Engineer: The target is a DUF86 domain-containing protein from Neisseriaceae.

Target sequence: MKIDRRQDYLSHIRKAAQNAIDFNQGLLLSDFLADERTQQATVMSLLIVGEAAAKLVNDYPEFTEANAHIPWHSMRGMRNRIAHGYFDIDWTVVWQTVQTALPDLLDKLVDVRGLK

Starting minibinder: NELSKSEPYFIRFYLQNLVNELRRRKRERGGRGIVDEEEDRELASAKRELAALHQRYPYLLQIQ

Predicted complex (target, then binder):
């Protein structure tokens, strides 16, 4: 008996993406750049998003191919960059990813096919 | 075919942070007089890819 983890990984992506958005709600870029605690929480959320995408690509390639409107591979690329080391992270790039890419990602995740 | 609006941001995340790391490594080894031609080529390649991405998606450069 094999446990299907697709909904679990999708749940992790949705929750982590929403968390990153919520942590930054109402902040200006200058607020974010001065807030190390929010920076660390945000990067951890992006790491979770990318790791769950990597698991879906690796373990369920037919599912990710059927849902190519979601940028699974570039999300994994983001995770790989964070995992390599956060010392060189451009925090303006992080903030912009949260402000624009994550809301679009959540919108695309409403229309996921092939779970049943 | 719908293109994800988020994808250029994820690609930029990858490329910008790679460039930052390779620039730092180059500065550090340069202070020790060490040359790494392979890393220099990788840095140049990453910078070209990042420039091409910004040319194709200029809105990535806008801070709102």
């Amino acid at each position: 008996m094999k446990i299907d983890r697709r909904q679990d990984y999708l749940s992790h992506i949705r929750k982590a993406a929403q968390n990153a958005i919520d942590f930054n709600q109402g902040l200006l870029l200058s607020d974010f750049l001065a807030d190390e605690r929010t920076q660390q929480a945000t990067v951890m959320s992006l790491l979770i998003v990318g790791e769950a995408a990597a698991k879906l690509v690796n373990d369920y390639p037919e599912f990710t191919e059927a849902n190519a409107h979601i940028p699974w591979h570039s999300m994994r690329g983001m995770r790989n960059r964070i995992a390599h080391g956060y010392f060189d992270i451009d925090w303006t790039v992080v903030w912009q990813t949260v402000q624009t890419a994550l809301p679009d990602l959540l919108d695309k995740l409403v229309d996921v096919r092939g779970l049943k | 075919n719908e293109l994800s609006k988020s994808e250029p941001y994820f690609i930029r995340f990858y490329l910008q942070n790679l460039v930052n790391e390779l620039r730092r490594r180059k500065r550090e080894r340069g202070g020790r007089g060490i040359v790494d031609e392979e890393e220099d080529r990788e840095l140049a390649s990453a910078k070209r890819e990042l420039a091409a991405l910004h040319q194709r998606y200029p809105y990535l450069l806008q801070i709102q």

Analyst: Every structure here, and every verdict on binding, is computed rather than measured.

Engineer: Does glutamine in place of the binder's Tyr14 leave the target bound more firmly than our baseline, the starting design, does?

Analyst: No, far less firmly, by prediction. Tyr14, in the first helix, lies against the target's Gly77 and Arg81, and the mutant cannot be placed reliably on the target. Glutamine probably lacks the broad, flat surface that covers this patch.

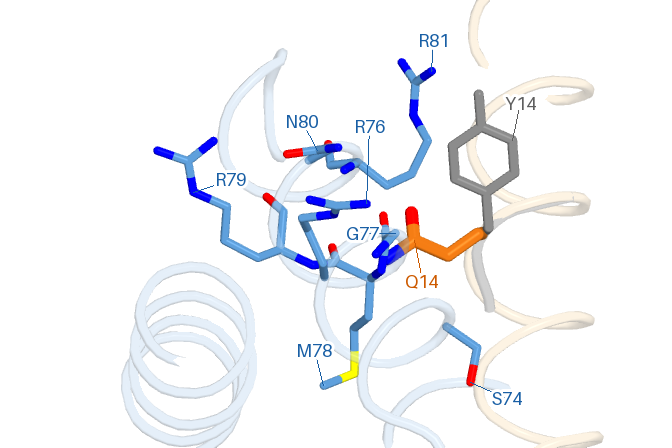
Glutamine in place of Tyr14, overlaid on the baseline pose near target Gly77 and Arg81, with the old side chain gray, the new one orange and target residues blue. These views use one predicted model apiece and draw its polar contacts as dashes; the text goes by what most predictions agree on, which may be fewer bonds.

Engineer: Were the binder to carry phenylalanine in place of Tyr9, how would it fare?

Analyst: Likely on par with the baseline. Either ring rests on the target's Gln96, Thr100 and Ala101, so the hydroxyl seems dispensable. Tyr9 stays.

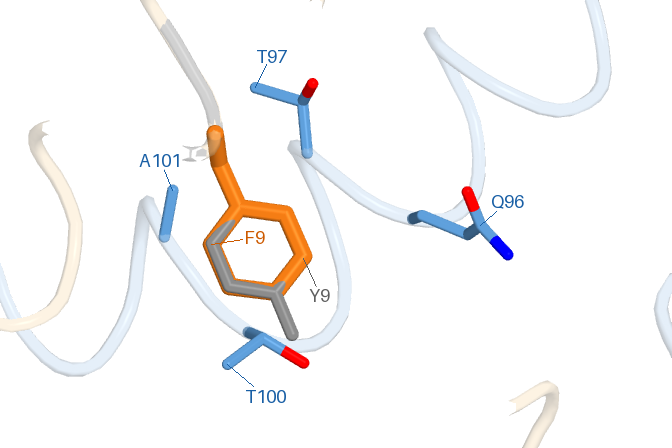
Phenylalanine in place of Tyr9, beside target Gln96, Thr100 and Ala101.

Engineer: Is binding diminished with aspartate in place of Phe13?

Analyst: Yes, predicted binding is greatly diminished. Phe13 reaches from the first helix in among the target's Leu46, Met78, Arg81, Ile82, Val93 and Val94. With aspartate, no dependable complex emerges, presumably because a short, charged group neither fills this largely hydrophobic pocket nor tolerates burial.

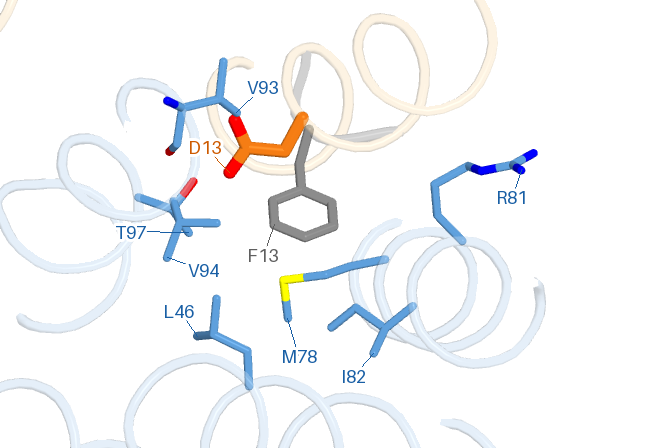
Aspartate in place of Phe13, overlaid on the baseline pose near target Met78, Ile82 and Val94.

Engineer: Where does the mutant with proline in place of Glu38 land?

Analyst: On par with the baseline in the predictions. Proline can disrupt a helix, but this position is in the second helix, where neither residue keeps contact with the target.

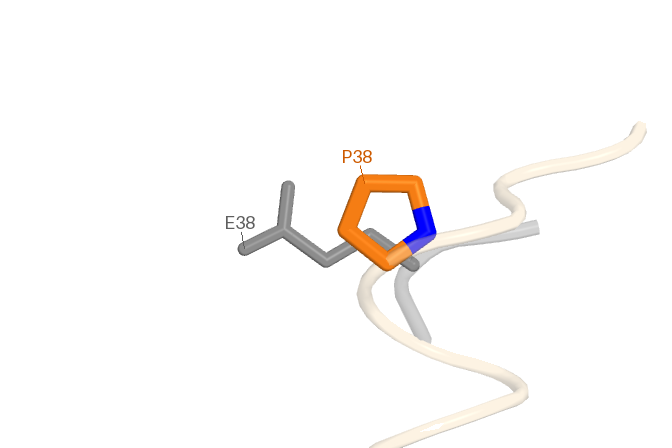
Proline in place of Glu38, with no target residue near enough to draw.

Engineer: I'm curious whether isoleucine in place of Ser4 holds the target more firmly.

Analyst: No, the expected hold is less firm. Ser4, in the binder's opening loop, touches the target's Pro71 and hydrogen-bonds to its Asp104. Isoleucine keeps neither contact, suggesting that the hydroxyl helps secure this loop.

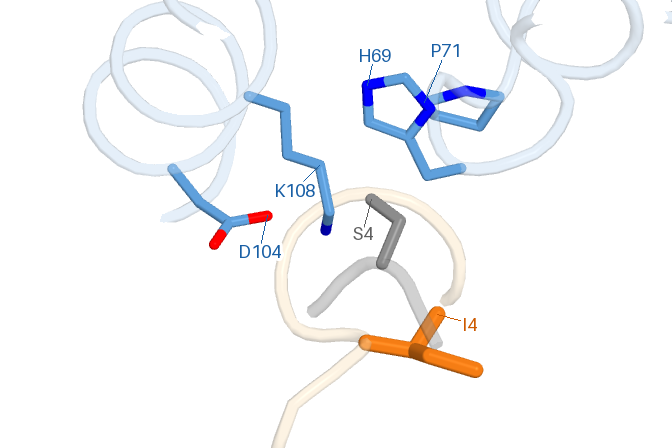
Isoleucine in place of Ser4, near target Pro71 and Asp104.

Engineer: How would the binder fare with asparagine in place of Ile11?

Analyst: Likely as well as the baseline. Ile11 only grazes the target's Ser74, while asparagine hydrogen-bonds to it. A bond at the edge of an interface may merely replace one to water.

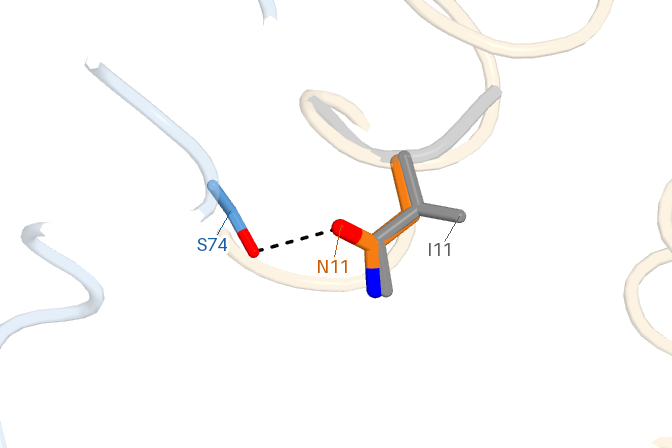
Asparagine in place of Ile11, beside target Ser74.

Engineer: Does tryptophan in place of Asn17 diminish binding?

Analyst: Yes, severely, as modelled. Asn17, in the first helix, sits against the target's Ile89 and hydrogen-bonds to the backbone of its Asp90. The mutant has no convincing bound arrangement, so the indole may be too bulky here.

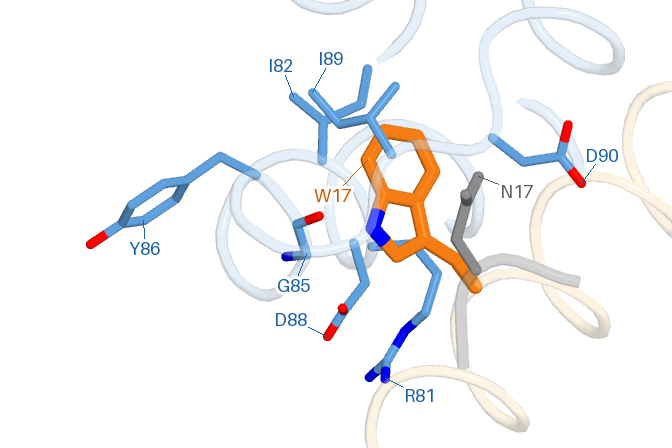
Tryptophan in place of Asn17, near target Arg81, Ile89 and Asp90.

Engineer: Where does methionine in place of Glu21 put the binder?

Analyst: Level with the baseline, by computation. Glu21 forms a salt bridge with target Arg81 and a hydrogen bond with target His84, but also lies against the like-charged Asp88. Methionine keeps only the Asp88 packing, so lost attraction and relieved repulsion may cancel.

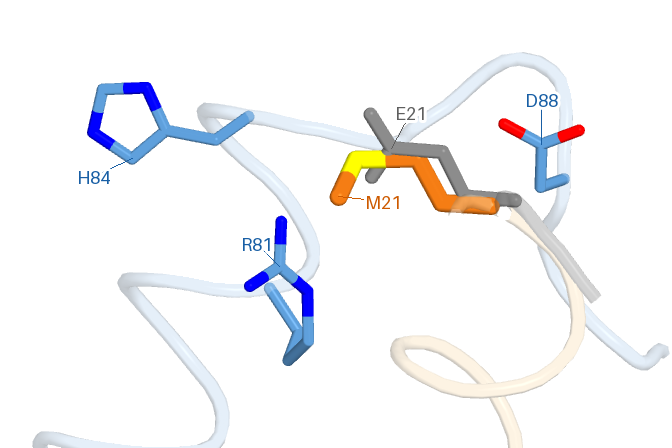
Methionine in place of Glu21, near target Arg81, His84 and Asp88.

Engineer: Is the target bound more firmly with isoleucine in place of Gln16?

Analyst: No, about as firmly, the predictions say. Both residues contact the target's Asp90 and Val93. Nearby, binder Phe13 picks up target Ile89 while binder Arg12 lets go of Val93. The starting design is still the baseline.

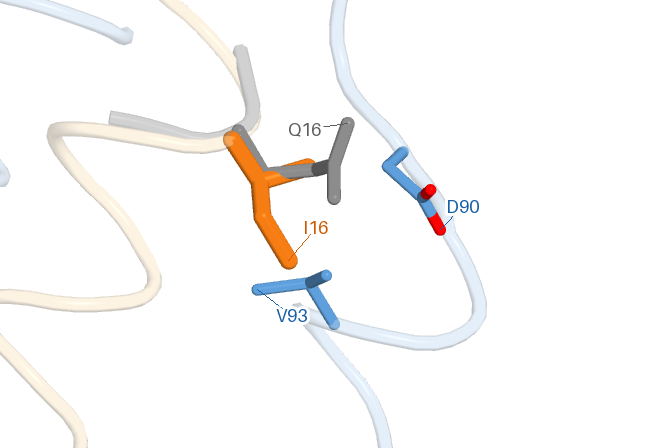
Isoleucine in place of Gln16, beside target Asp90 and Val93.

Engineer: Suppose the binder carries leucine in place of Lys5 and histidine in place of Leu18. How does it fare?

Analyst: Likely worse than the baseline. Leu5 retains the backbone hydrogen bond to target Asp104 and adds packing against it and Thr100. His18 meets target Arg81, as leucine does. These contacts don't explain the decline, and neither substitution can be singled out.

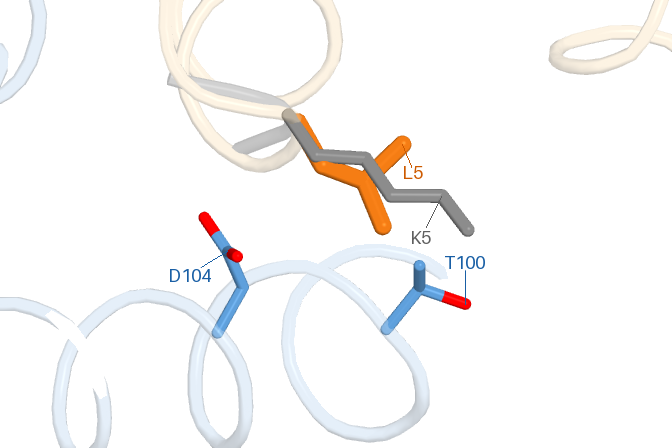
Leucine in place of Lys5, near target Thr100 and Asp104.

Engineer: Is binding diminished with phenylalanine in place of Tyr9 and glutamine in place of Arg12?

Analyst: No, it is predicted to be enhanced, and both substitutions enter the baseline. Phe9 keeps tyrosine's contacts, and Gln12, like arginine, touches target Val93 and hydrogen-bonds to target Gln96. In the binder's tail, Leu60 takes over from Gln62 in making a backbone hydrogen bond to Gln96, which Ile63 now touches too. Since Phe9 alone is neutral, the gain probably comes from Gln12 or the pairing.

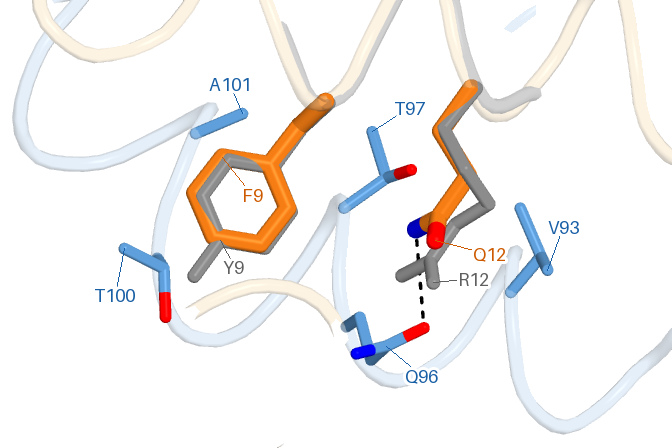
Phenylalanine in place of Tyr9 and glutamine in place of Arg12, near target Val93, Gln96 and Thr100.

Engineer: Where does a mutant with leucine in place of Glu7 and serine in place of Gln16 land against this new baseline?

Analyst: Far below it, as computed. Leu7 keeps glutamate's contact with target Pro71. Ser16 gains a hydrogen bond to target Asp90 but no longer reaches Val93. Binder Phe10 also loses target Leu102, while binder Asn1 and Leu3 settle against target His69. Poorer hydrophobic packing may be the cost, though either substitution could be responsible.

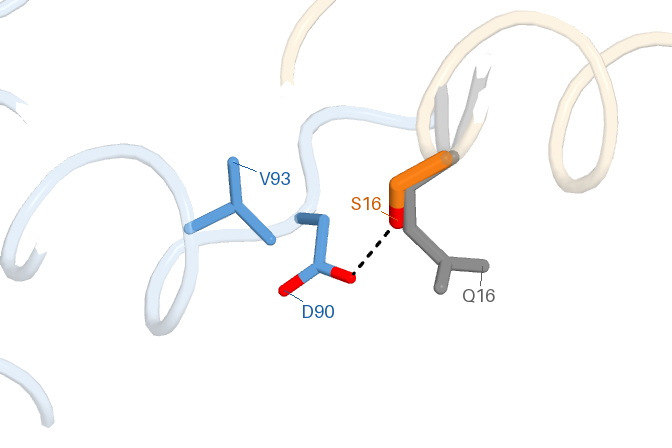
Serine in place of Gln16, beside target Asp90 and Val93.

Engineer: I'd appreciate your view on whether serine in place of Asn17 gives a firmer hold.

Analyst: Yes, the modelled hold is firmer, and Ser17 joins the baseline. It trades asparagine's contacts with target Ile89 and Asp90 for target Arg81, which it touches and hydrogen-bonds through both backbone and side chain. That seems to outweigh packing lost elsewhere: binder Phe13 against target Leu46 and Arg81, and binder Arg24 against target Asp88. Given the tryptophan result, a small polar residue appears to suit this spot.

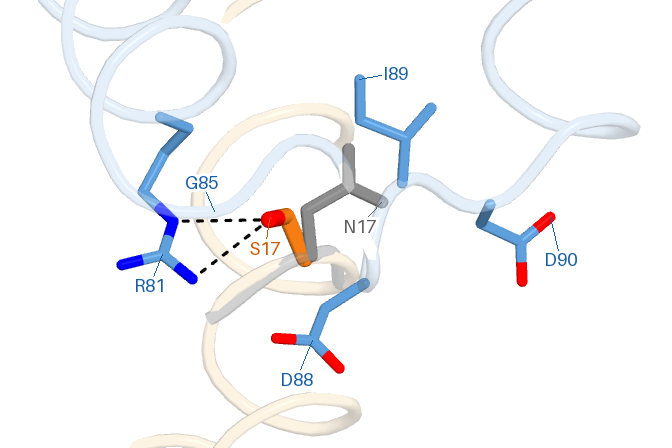
Serine in place of Asn17, near target Arg81, Ile89 and Asp90.

Engineer: Were it to carry tryptophan in place of Leu18 and phenylalanine in place of Ile63, how would it do?

Analyst: Likely far worse than the baseline. In the tail, Phe63 adds target Leu29 and Thr92 to the Gln96 contact. Trp18 still leans on target Arg81, but binder Ser17 loses its hydrogen bonds to that arginine, and binder Glu21 its bond to target His84. The indole may disturb this polar network, although its effect isn't isolated.

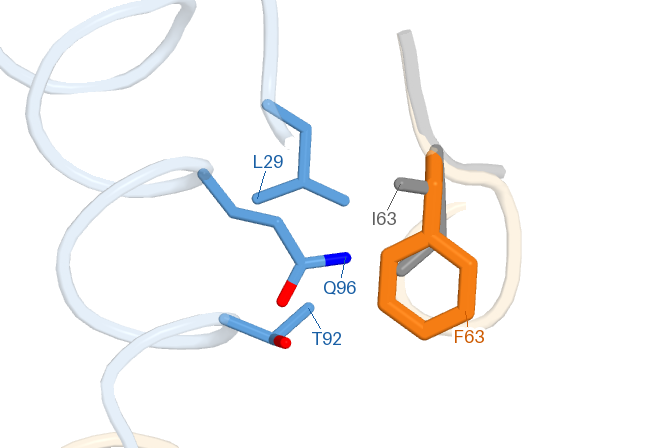
Phenylalanine in place of Ile63, near target Leu29, Thr92 and Gln96.

Engineer: Do threonine in place of Lys5 and glutamine in place of Tyr14 diminish binding?

Analyst: Yes, expected binding is diminished. Gln14 stays against target Gly77 and Arg81 and hydrogen-bonds to the backbone of target Ser74, but binder Ser17 loses its side-chain bond to Arg81. Thr5 touches target Asp104 without lysine's backbone bond, and binder Ser4 releases Pro71 and Asp104. New packing by binder Glu7 and Phe13 apparently doesn't compensate. Gln14 is suspect from its result alone, but Thr5 may contribute.

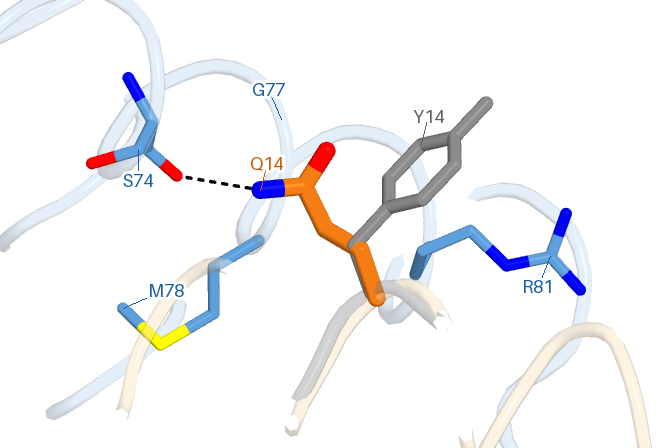
Glutamine in place of Tyr14, near target Ser74, Gly77 and Arg81.

Engineer: Where does the binder land with tyrosine in place of Phe9 and tryptophan in place of Gln12?

Analyst: On par by prediction, so the baseline stands. Tyr9 adds target Thr97 to the ring's contacts. Trp12 lies against target Val93 and Gln96 without glutamine's hydrogen bond, while binder Phe13 and Ile63 regain target Arg81 and Leu29, respectively. Extra packing may offset the missing bond.

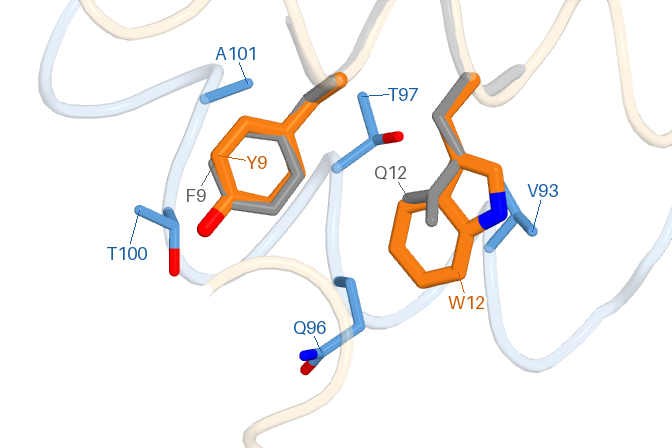
Tyrosine in place of Phe9 and tryptophan in place of Gln12, near target Val93, Gln96 and Thr97.

Engineer: Is binding diminished with arginine in place of Glu7 and leucine in place of Phe13?

Analyst: Yes, it is computed to be weaker. Arg7 keeps the contact with target Pro71. Leu13 still meets target Met78, Ile82, Val93 and Val94 but misses Ile89. Binder Ser6 loses packing against target Asp104, and binder Ser17 its backbone bond to target Arg81, though binder Phe9 gains target Thr97. Leucine may underfill the pocket, but the charge reversal at position 7 could also matter.

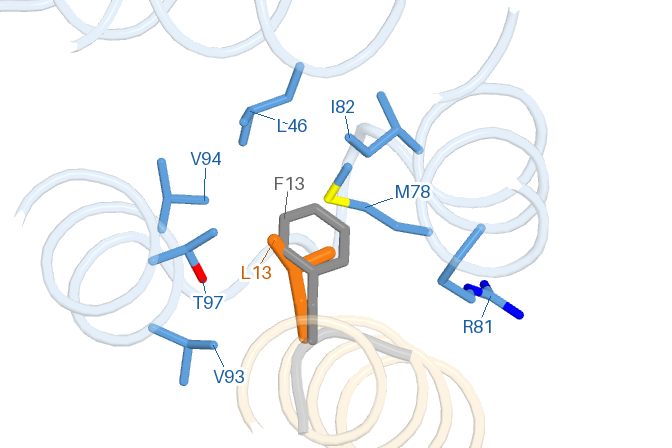
Leucine in place of Phe13, near target Met78, Ile82, Val93 and Val94.

Engineer: Which design comes out best overall?

Analyst: The one carrying Phe9, Gln12 and Ser17. It is predicted to bind better than the starting design, with a confidently modelled interface.

Its sequence: NELSKSEPFFIQFYLQSLVNELRRRKRERGGRGIVDEEEDRELASAKRELAALHQRYPYLLQIQ

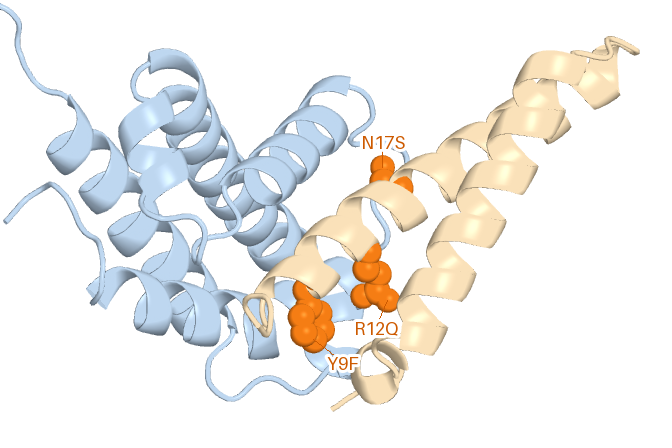
The whole final complex, with the target pale blue, the binder pale orange and side chains that differ from the start as orange spheres.

Engineer: What does this target want from a binder?

Analyst: The predictions favor a first helix with an aromatic face. Phe13 fills the pocket around target Met78, Ile82 and Val94, and Tyr14 covers target Gly77 and Arg81. Phe10, never substituted, nestles among target Pro71, Met75 and Leu102. Position 9 accepts either phenylalanine or tyrosine.

Around that face, they favor serine at binder position 4 for target Asp104, serine at 17 for target Arg81, and perhaps an uncharged residue at 12 beside target Gln96. Position 16 seems to want enough reach to touch target Val93, as glutamine and isoleucine have. Binder positions 11, 21 and 38 tolerate the substitutions tried.

They disfavor aspartate at 13, glutamine at 14, tryptophan at 17 and isoleucine at 4. More tentatively, since the evidence comes from paired substitutions, they argue against shrinking Phe13 or Gln16, replacing Lys5 or Glu7, and putting a ring in place of Leu18.